A tryptophan on one strand of the target, a phosphatase from Mammaliicoccus, offers its broad ring to a nanobody binder. The structures and binding outcomes described here are all predictions, with no laboratory measurement behind them.

Target sequence: MDKVERIIKTIKAEKNRTDKHFKGIEFNIRQNEVVMIFDYDETVNNVKQDPHYIKHNKDPEWLTLEELEKIQQALHEQNIHFIERRDEFM

Starting nanobody: QVQLQESGGGLVQPGGSLRLSCAASGSTFGIYFEGWYRQVPGKERELVATIFTSGNILFADSARGRFTISRGNAKNTVYLQMNNLKPEDTAVYYCWSFTRRGRYSWTWGQGTQVTVSS

Modelled complex:
């Protein structure tokens, strides 16, 4: 399965889950790579917990800029919420 | 804020091994994932390996099969075991941590030099 196709199917599946508070996708964009993060509303679940590591349902993905463009187009067409952040290196 | 300190770099012959350590201190809450990047002078930093909170591991192609990444039992240390080192592995190795405290942010160590030369 093509990487972009797999990722889009995964995002659609997460949007349709009823057992997690999926909020959308955050793209962390750097000069020549992108880290895609599945974002969840953790405030509902976090009354008393281990604060060191944040548990998440799906691992982040590393993308090229071309892959980012294709994924964002699909998310837009499906009305799936996403945001971009452009973190400076260091 | 979390603070990261690398150690374990040095000079090694081709085919040798090194173990890099990354000690986390300060405010270490909210870690999403962590790992290692490296930088050859004059080039962009490149991914080496990432370990996720799921336990899954992502390797760059150049590292796969030769390197392993792990966490210490105390959850304050990340290790990079590098075997069968080659001259092209010569670089400054940076550990990094990706945390969430309201918003996501990167934290980087100061780097440790690895030199592979006969």
């Amino acid at each position: 399965m093509d990487k972009v196709e797999r990722i889009i199917k995964t995002i659609k599946a997460e949007k349709n889950r009823t057992d997690k508070h999926f909020k959308g996708i955050e793209f962390n964009i750097r000069q020549n790579e992108v880290v895609m993060i599945f974002d969840y509303d953790e405030t509902v679940n976090n009354v008393k917990q281990d604060p060191h590591y944040i548990k998440h349902n799906k691992d982040p993905e590393w993308l090229t800029l071309e892959e980012l463009e294709k994924i964002q187009q699909a998310l837009h067409e499906q009305n799936i919420h996403f945001i971009e952040r452009r973190d400076e290196f260091m | 804020q979390v603070q990261l300190q690398e150690s374990g770099g040095g000079l090694v012959q081709p085919g040798g091994s090194l173990r890099l350590s990354c000690a986390a201190s300060g405010s270490t809450f909210g870690i999403y994932f962590e790992g290692w990047y490296r930088q050859v002078p004059g080039k962009e930093r490149e991914l080496v390996a990432t370990i996720f909170t799921s336990g899954n591991i992502l390797f760059a192609d150049s590292a796969r099969g030769r390197f392993t990444i792990s966490r210490g039992n105390a959850k304050n240390t990340v290790y990079l075991q590098m075997n069968n080192l080659k001259p092209e592995d010569t670089a400054v190795y940076y550990c990094w941590s990706f945390t969430r405290r309201g918003r996501y942010s990167w934290t980087w160590g100061q780097g440790t030099q690895v030199t592979v030369s006969s």

That tryptophan is the target's Trp62. Numbering is sequential along each chain and follows no antibody scheme. Every mutation is in the nanobody, whose binding loops are CDR1, CDR2 and CDR3. Each step is compared with the working design, the best so far.

## Step 1: Position 100

In CDR3, Arg100 forms a salt bridge with the target's Asp39 and sits near its like-charged Lys23. What does mutating arginine 100 to lysine do?

Predicted binding is stronger, and this becomes the working design. Lys100 pairs with the target's Asp39 and Glu42 and hydrogen-bonds to the Tyr40 backbone. Its compact charged tip probably fits this acidic patch better.

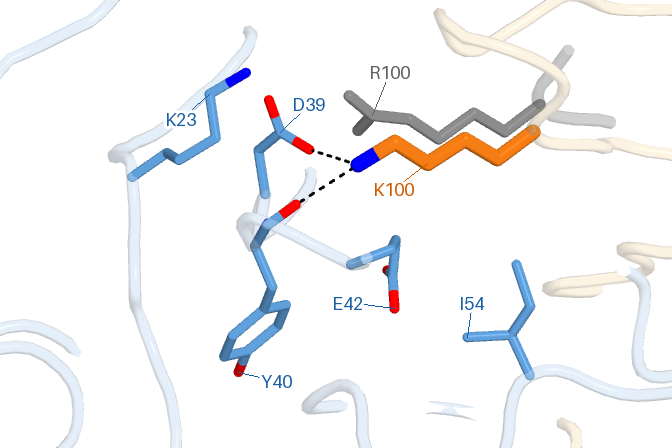
Arginine 100 to lysine near target Lys23, Asp39, Tyr40 and Glu42, with the old side chain gray, the new one orange and target residues blue. Each close-up shows one of several predicted models, with close polar atoms joined by dashes; the text follows the consensus of the predictions, so the two can differ.

## Step 2: Positions 30, 32 and 56

The binder's Gly30 makes backbone hydrogen bonds with target Pro51 and His52, Tyr32 lies against target Ile37, Asn57, Lys58 and Pro60, and Asn56 hydrogen-bonds to target Asp59. What follows from glycine 30 to leucine, tyrosine 32 to phenylalanine and asparagine 56 to leucine?

Binding is predicted to be far weaker, with no reliable pose, so the set is dropped. Lost side-chain hydrogen bonds may contribute, but no single mutation can be blamed.

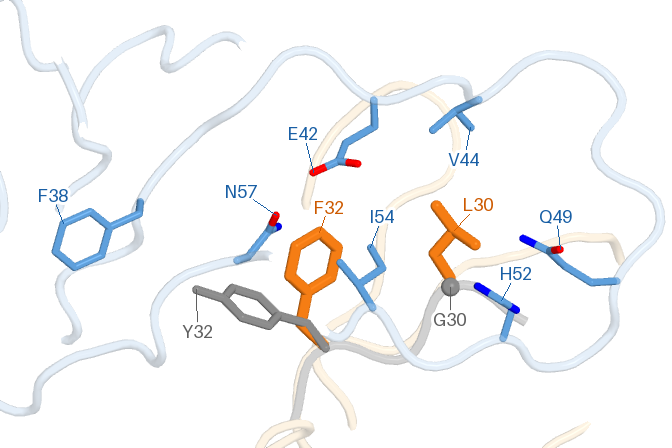
Tyrosine 32 to phenylalanine and glycine 30 to leucine, with target His52, Ile54 and Asn57.

## Step 3: Position 106

Trp106 in CDR3 rests on the target's Arg30 and Val35 and hydrogen-bonds to its Asn28. How does tryptophan 106 to aspartate fare?

Predicted binding weakens, and the tryptophan stays. Asp106 forms a salt bridge with target Arg30 but sits near the negative Asp87. The ion pair apparently cannot repay that repulsion and the lost ring packing.

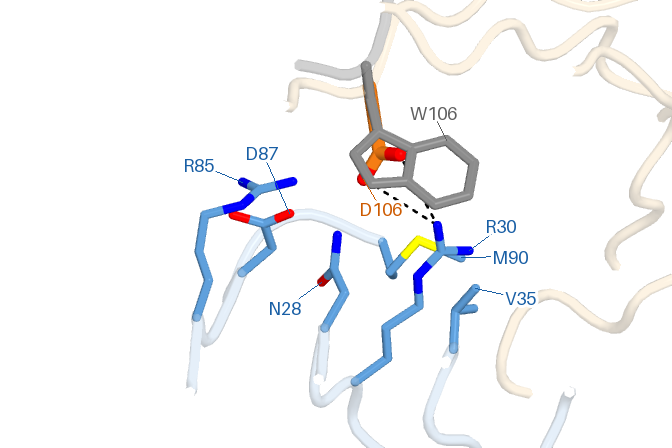
Tryptophan 106 to aspartate, with target Asn28, Arg30, Val35 and Asp87.

## Step 4: Position 54

Ser54 in CDR2 hydrogen-bonds to the target's Asp59. What is the effect of serine 54 to arginine?

The model predicts weaker binding, so serine remains. Arg54 does form a salt bridge with target Asp59 and leans on Asn57, but the binder's Lys100 loses its bond to the target's Tyr40 backbone. The long side chain may unsettle the wider fit.

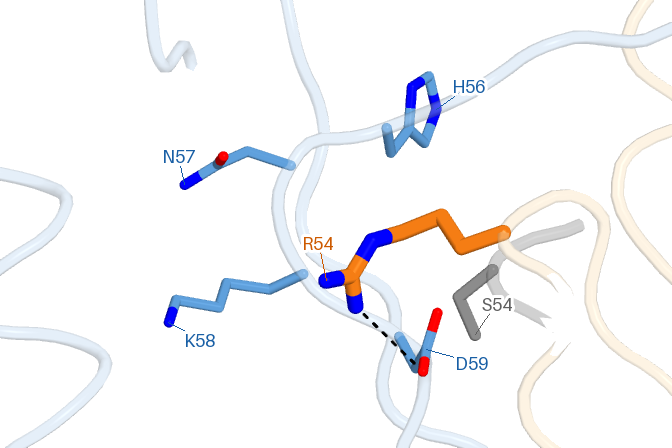
Serine 54 to arginine, with target Asn57 and Asp59.

## Step 5: Positions 32, 33 and 106

The binder's Tyr32 and Phe33 both touch target Ile37 and Pro60, Phe33 also meets Val35 and Trp62, and the binder's Trp106 covers target Arg30 and Val35. What comes of tyrosine 32 to serine, phenylalanine 33 to isoleucine and tryptophan 106 to lysine?

Predicted binding is much weaker, no dependable complex emerges, and the set is discarded. Removing these rings together probably costs too much packing, though their separate roles are unresolved.

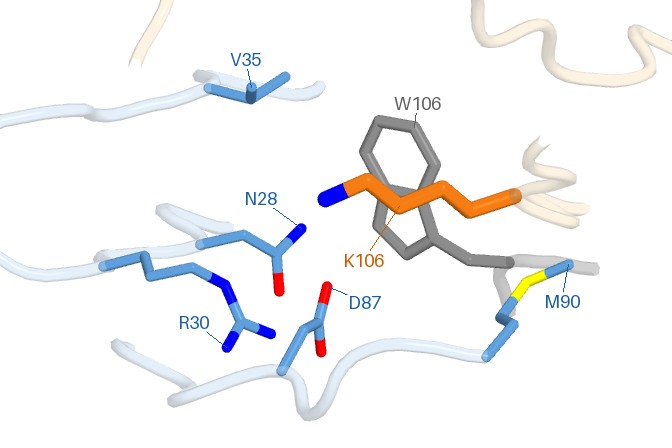
Tryptophan 106 to lysine, with target Asn28, Arg30 and Val35.

## Step 6: Positions 32, 52 and 104

The binder's Tyr32 hydrogen-bonds to the target's Lys58 backbone, Phe52 lies on target Asp59, Pro60 and Trp62, and Tyr104 covers target Ile37 and Asp39, bonding to Asn57. What about tyrosine 32 to isoleucine, phenylalanine 52 to tyrosine and tyrosine 104 to phenylalanine?

Together they give stronger predicted binding and are carried forward. Ile32 nestles against target Ile54 and Pro60, Tyr52 hydrogen-bonds to target Trp62, and Phe104 touches target Glu26, Ile37, Asp39 and His56. Better nonpolar packing is plausible, but the credit belongs to the group.

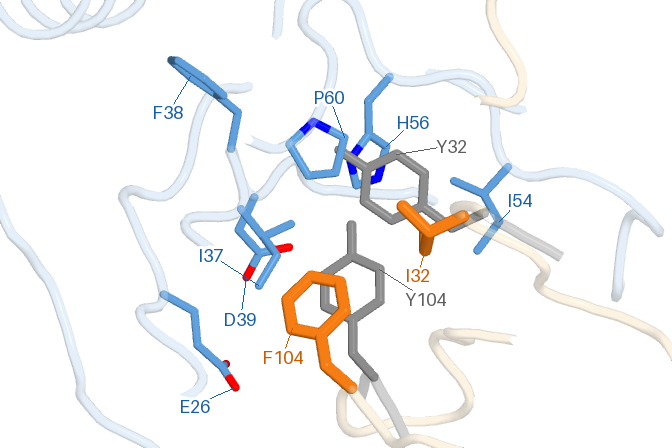
Tyrosine 104 to phenylalanine and tyrosine 32 to isoleucine, with target Glu26, Ile37, Asp39, Ile54 and Pro60.

## Step 7: Position 33

Phe33 in CDR1 sits against the target's Val35, Pro60 and Trp62. What happens with phenylalanine 33 to tryptophan?

Computed binding is far weaker, and the mutation is dropped. Trp33 reaches target Ile37 but leaves Trp62, and CDR1 loses backbone bonds to target Pro51 and His52. The larger ring probably pushes the loop out of place.

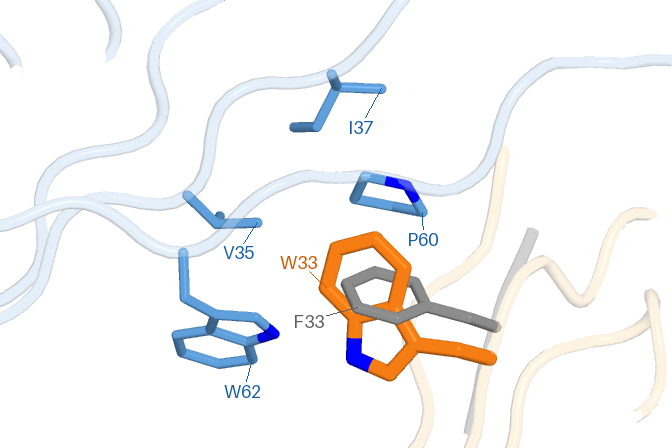
Phenylalanine 33 to tryptophan, with target Val35, Ile37, Pro60 and Trp62.

## Step 8: Positions 33, 54 and 104

The binder's Phe33 touches target Val35, Pro60 and Trp62, Ser54 bonds to target Asp59, and Phe104 covers target Ile37 and its neighbors. How do phenylalanine 33 to lysine, serine 54 to lysine and phenylalanine 104 to lysine perform?

Much weaker binding is predicted, without a credible pose, so none is kept. Burying charges against nonpolar surfaces is a likely cost, although the mutations are not separated.

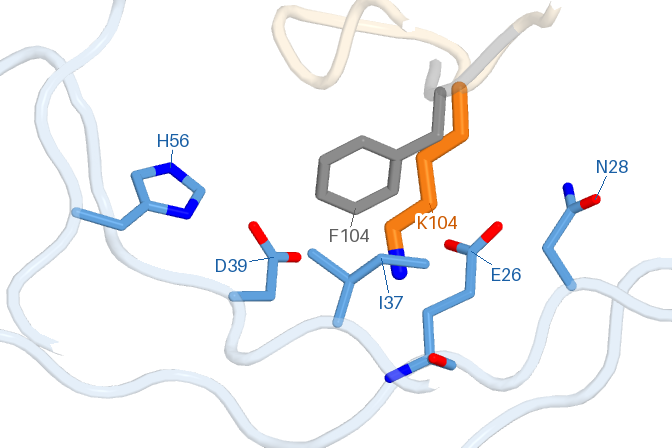
Phenylalanine 104 to lysine, overlaid on the earlier design's pose, with target Glu26, Ile37 and Asp39.

## Step 9: Position 33

The binder's Phe33 still contacts target Val35, Pro60 and Trp62. Where does phenylalanine 33 to methionine lead?

It leads to stronger predicted binding and a new working design. Met33 keeps the same partners, so the contacts alone do not explain the gain. A slimmer, flexible chain may fit this space with less strain.

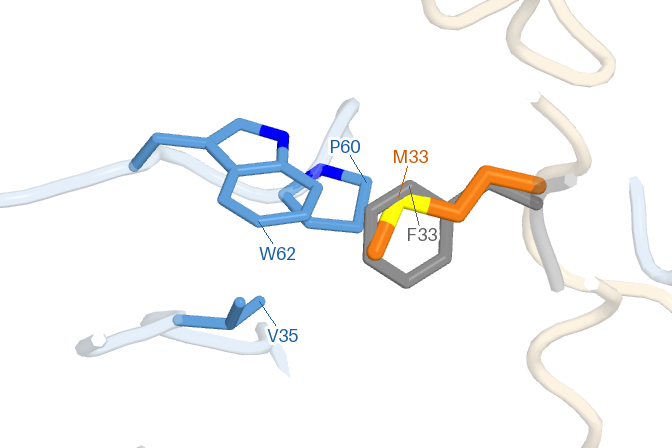
Phenylalanine 33 to methionine, with target Val35, Pro60 and Trp62.

## Step 10: Positions 56, 103 and 106

The binder's Asn56 bonds to target Asp59, Arg103 lies against the like-charged target Arg85, and Trp106 spans target Asn28, Arg30, Val35 and Trp62. What results from asparagine 56 to isoleucine, arginine 103 to glutamine and tryptophan 106 to tyrosine?

Predicted binding is far weaker, with no settled pose, and the working design stands. Losing the Asp59 bond or shrinking the ring could be responsible.

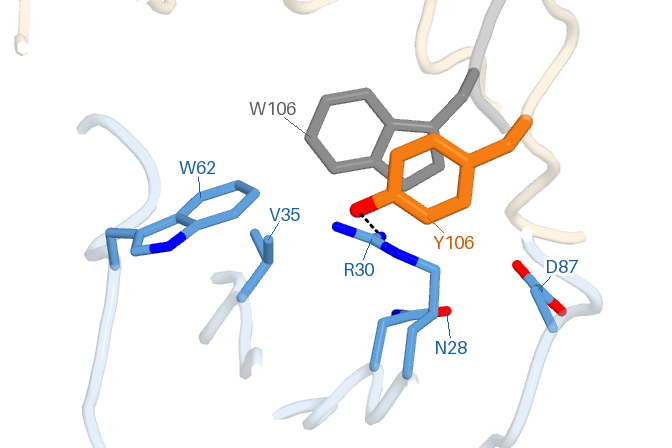
Tryptophan 106 to tyrosine, with target Asn28, Arg30, Val35 and Trp62.

## Step 11: Position 99

Thr99 in CDR3 has no lasting contact with the target. Does threonine 99 to valine matter?

Predicted binding is essentially unchanged, and threonine stays. The similarly shaped valine also makes no lasting contact, which probably explains the indifference.

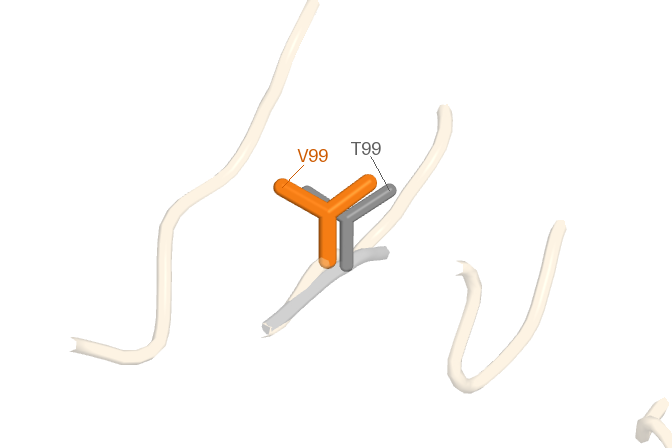
Threonine 99 to valine, with no target residue near enough to draw.

## Step 12: Position 56

Asn56 in CDR2 hydrogen-bonds to the target's Asp59. What does asparagine 56 to tyrosine bring?

It brings far weaker predicted binding and is discarded. Tyr56 only grazes target Asp59, and the binder's Gly30 loses its backbone bond to target His52. A short polar side chain seems to suit this carboxylate, consistent with the losses in the sets containing leucine or isoleucine here.

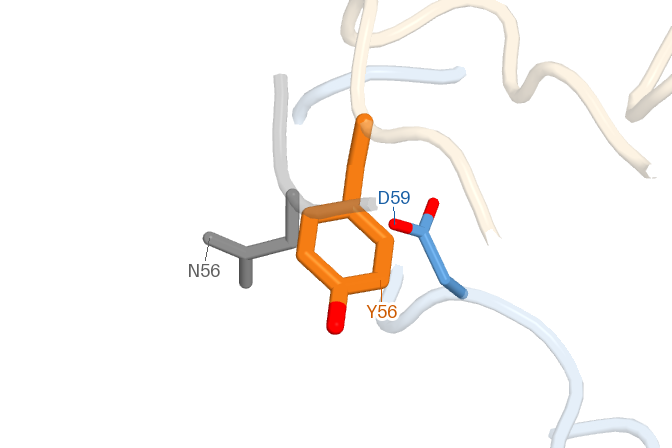
Asparagine 56 to tyrosine, with target Asp59.

## Step 13: Positions 34, 54 and 58

Glu34 in CDR1 brushes target Tyr53, while in CDR2 Ser54 bonds to target Asp59 and Leu58 rests on target Trp62. What is the outcome of glutamate 34 to isoleucine, serine 54 to aspartate and leucine 58 to valine?

The set is dropped, as predicted binding is much weaker and no trustworthy pose appears. Asp54 would face another negative charge and Val58 might fall short of the tryptophan, but neither is tested alone.

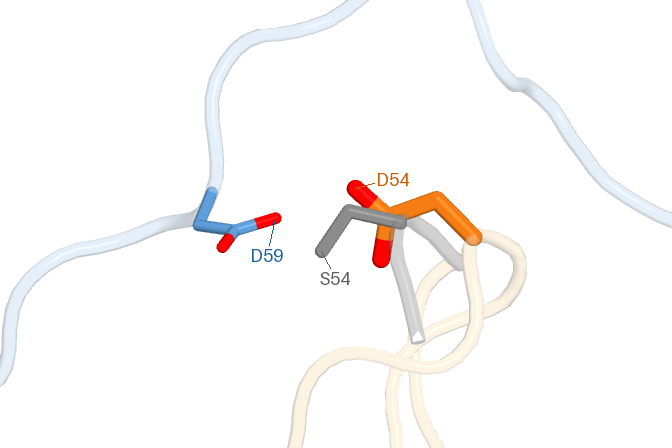
Serine 54 to aspartate, overlaid on the earlier design's pose, with target Asp59.

## Step 14: Position 50

Thr50 in CDR2 only skims the target's Trp62. How does threonine 50 to glutamate turn out?

Binding is computed to be far weaker, so threonine remains. Glu50 lies against target Trp62 and hydrogen-bonds to it, yet CDR1 loses contacts with target Asp50, Pro51 and His52. Accommodating a longer, charged group probably shifts the binder.

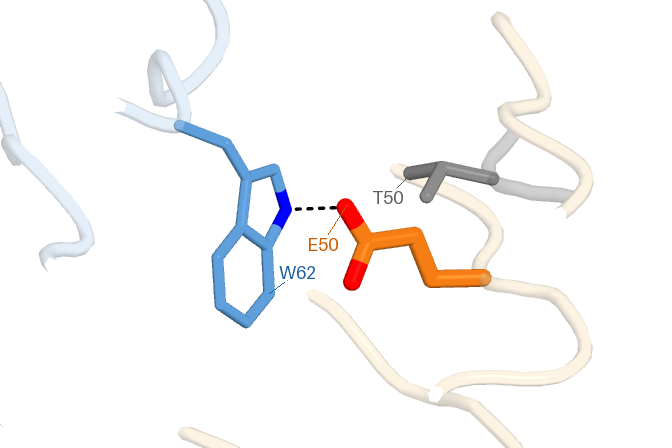
Threonine 50 to glutamate, with target Trp62.

## Step 15: Positions 30, 31 and 34

In CDR1, Gly30 and Ile31 pair their backbones with the target's Pro51 to Ile54 stretch, and Glu34 brushes target Tyr53. What do glycine 30 to proline, isoleucine 31 to valine and glutamate 34 to glutamine do?

Predicted binding holds about level, and the set is not adopted. Pro30 gives up glycine's backbone bonds but rests on target Ile54, Val31 keeps its bonds to target His52 and Ile54, and Gln34 stays marginal. Gains and losses may cancel.

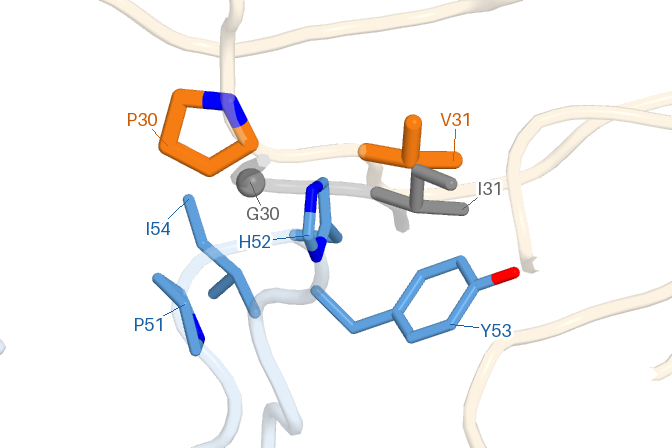
Isoleucine 31 to valine and glycine 30 to proline, with target Pro51, His52, Tyr53 and Ile54.

## Step 16: Position 32

Ile32 in CDR1 lies against the target's Ile54 and Pro60. What changes with isoleucine 32 to histidine?

Weaker binding is predicted, and isoleucine is retained. His32 trades that packing for a hydrogen bond to target Glu42, and nearby CDR1 contacts disappear. The nonpolar contact probably steadies the loop better.

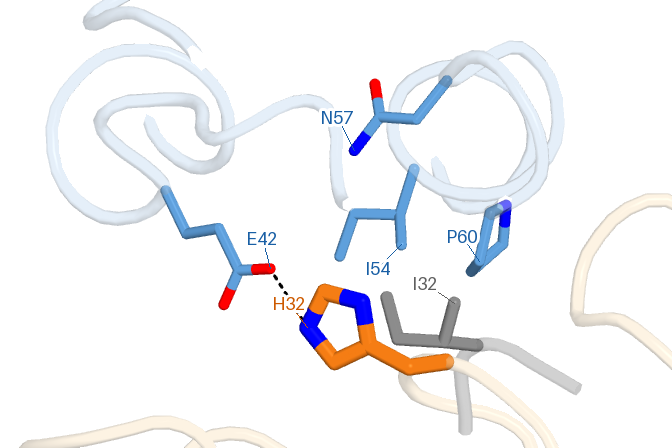
Isoleucine 32 to histidine, with target Glu42, Ile54 and Pro60.

## Step 17: Position 103

Arg103 in CDR3 leans on the target's Arg85, which is also positive. What follows from arginine 103 to phenylalanine?

Predicted binding hardly moves, so arginine stays. Phe103 finds no steady partner, and any relief from repulsion may be offset by lost packing.

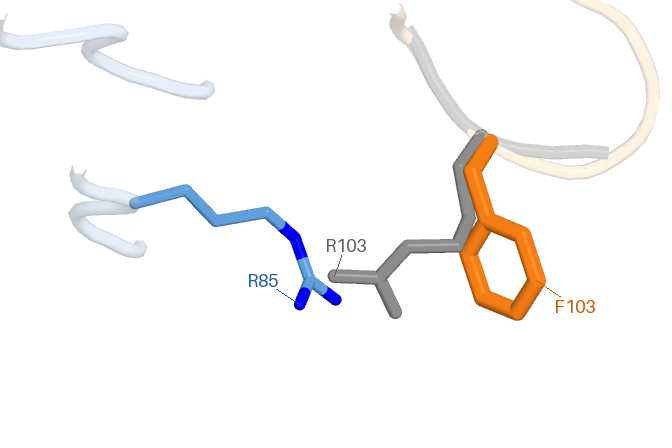
Arginine 103 to phenylalanine, with target Arg85.

## Step 18: Position 104

Phe104 in CDR3 covers the target's Glu26, Ile37 and Asp39. What is the effect of phenylalanine 104 to tyrosine?

Binding is predicted to be about the same, and phenylalanine remains. Tyr104 keeps the packing and adds a hydrogen bond to target Asp39. The ring seems to matter more than the hydroxyl, suggesting that the gain in step 6 arose elsewhere.

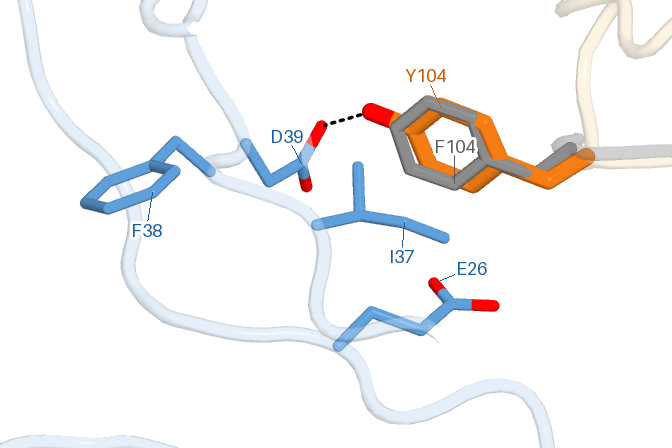
Phenylalanine 104 to tyrosine, with target Glu26, Ile37 and Asp39.

## Step 19: Positions 33, 52 and 98

The binder's Met33 touches target Val35, Pro60 and Trp62, Tyr52 hydrogen-bonds to that tryptophan, and Phe98 rests on target Ile37. What comes of methionine 33 to alanine, tyrosine 52 to phenylalanine and phenylalanine 98 to leucine?

Predicted binding is stronger, and the set is kept. Ala33 has no lasting target contact, Phe52 lies against target Trp62, and Leu98 still meets target Ile37. The binder's Tyr37 and Thr50 regain contacts with Trp62. Less bulk may let the surfaces settle together, though no mutation is isolated.

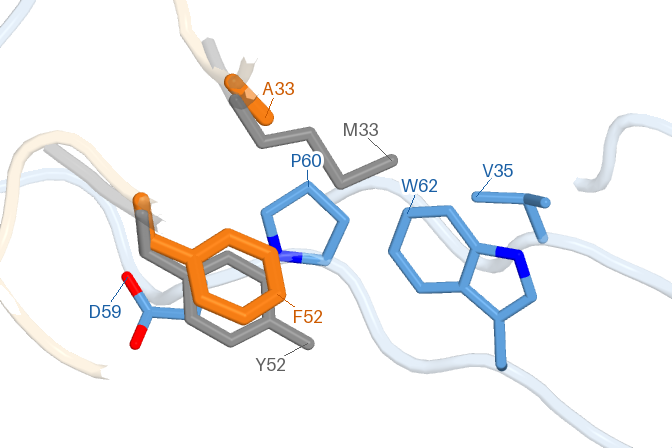
Tyrosine 52 to phenylalanine and methionine 33 to alanine, with target Val35, Asp59, Pro60 and Trp62.

## What the target favors

The design from step 19 is the best overall, with a confidently modelled interface and far stronger predicted binding than the start. It differs by Ile32, Ala33, Leu98, Lys100 and Phe104.

Final nanobody: QVQLQESGGGLVQPGGSLRLSCAASGSTFGIIAEGWYRQVPGKERELVATIFTSGNILFADSARGRFTISRGNAKNTVYLQMNNLKPEDTAVYYCWSLTKRGRFSWTWGQGTQVTVSS

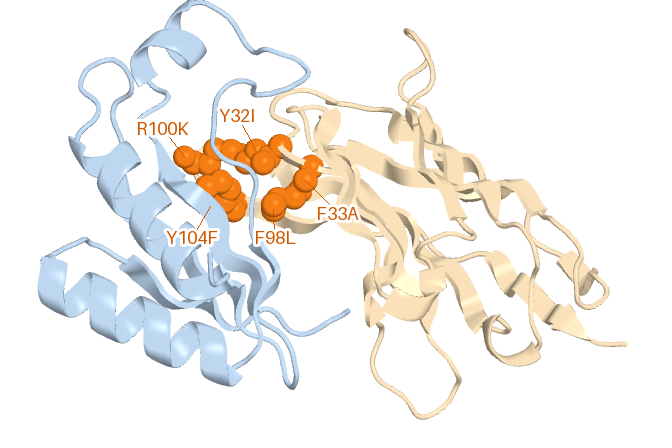
The final complex, with the target pale blue, the binder pale orange and side chains that differ from the start as orange spheres.

The predictions favor a mostly nonpolar, uncrowded cradle for the target's Trp62, formed by the binder's Leu47, Thr50, Phe52, Leu58, Trp96 and Trp106, with framework Tyr37 adding a hydrogen bond. Binder position 33 does best with a slim or small nonpolar residue. CDR1 pairs its backbone with the target's Pro51 to Ile54 stretch, supported by isoleucine at binder position 32.

Target Asp59 is best served by the short polar groups of the binder's Ser54 and Asn56, and target Asp39 by its Lys100. The binder's Leu98 and an aromatic ring at 104 cover target Ile37, while its Trp106 covers target Arg30 and Val35. Binder positions 99 and 103 appear tolerant.

The predictions disfavor extra bulk at binder positions 33 and 56, and charged replacements at 50, 54 and 106. A new hydrogen bond or salt bridge tends not to pay when it costs packing or disturbs CDR1.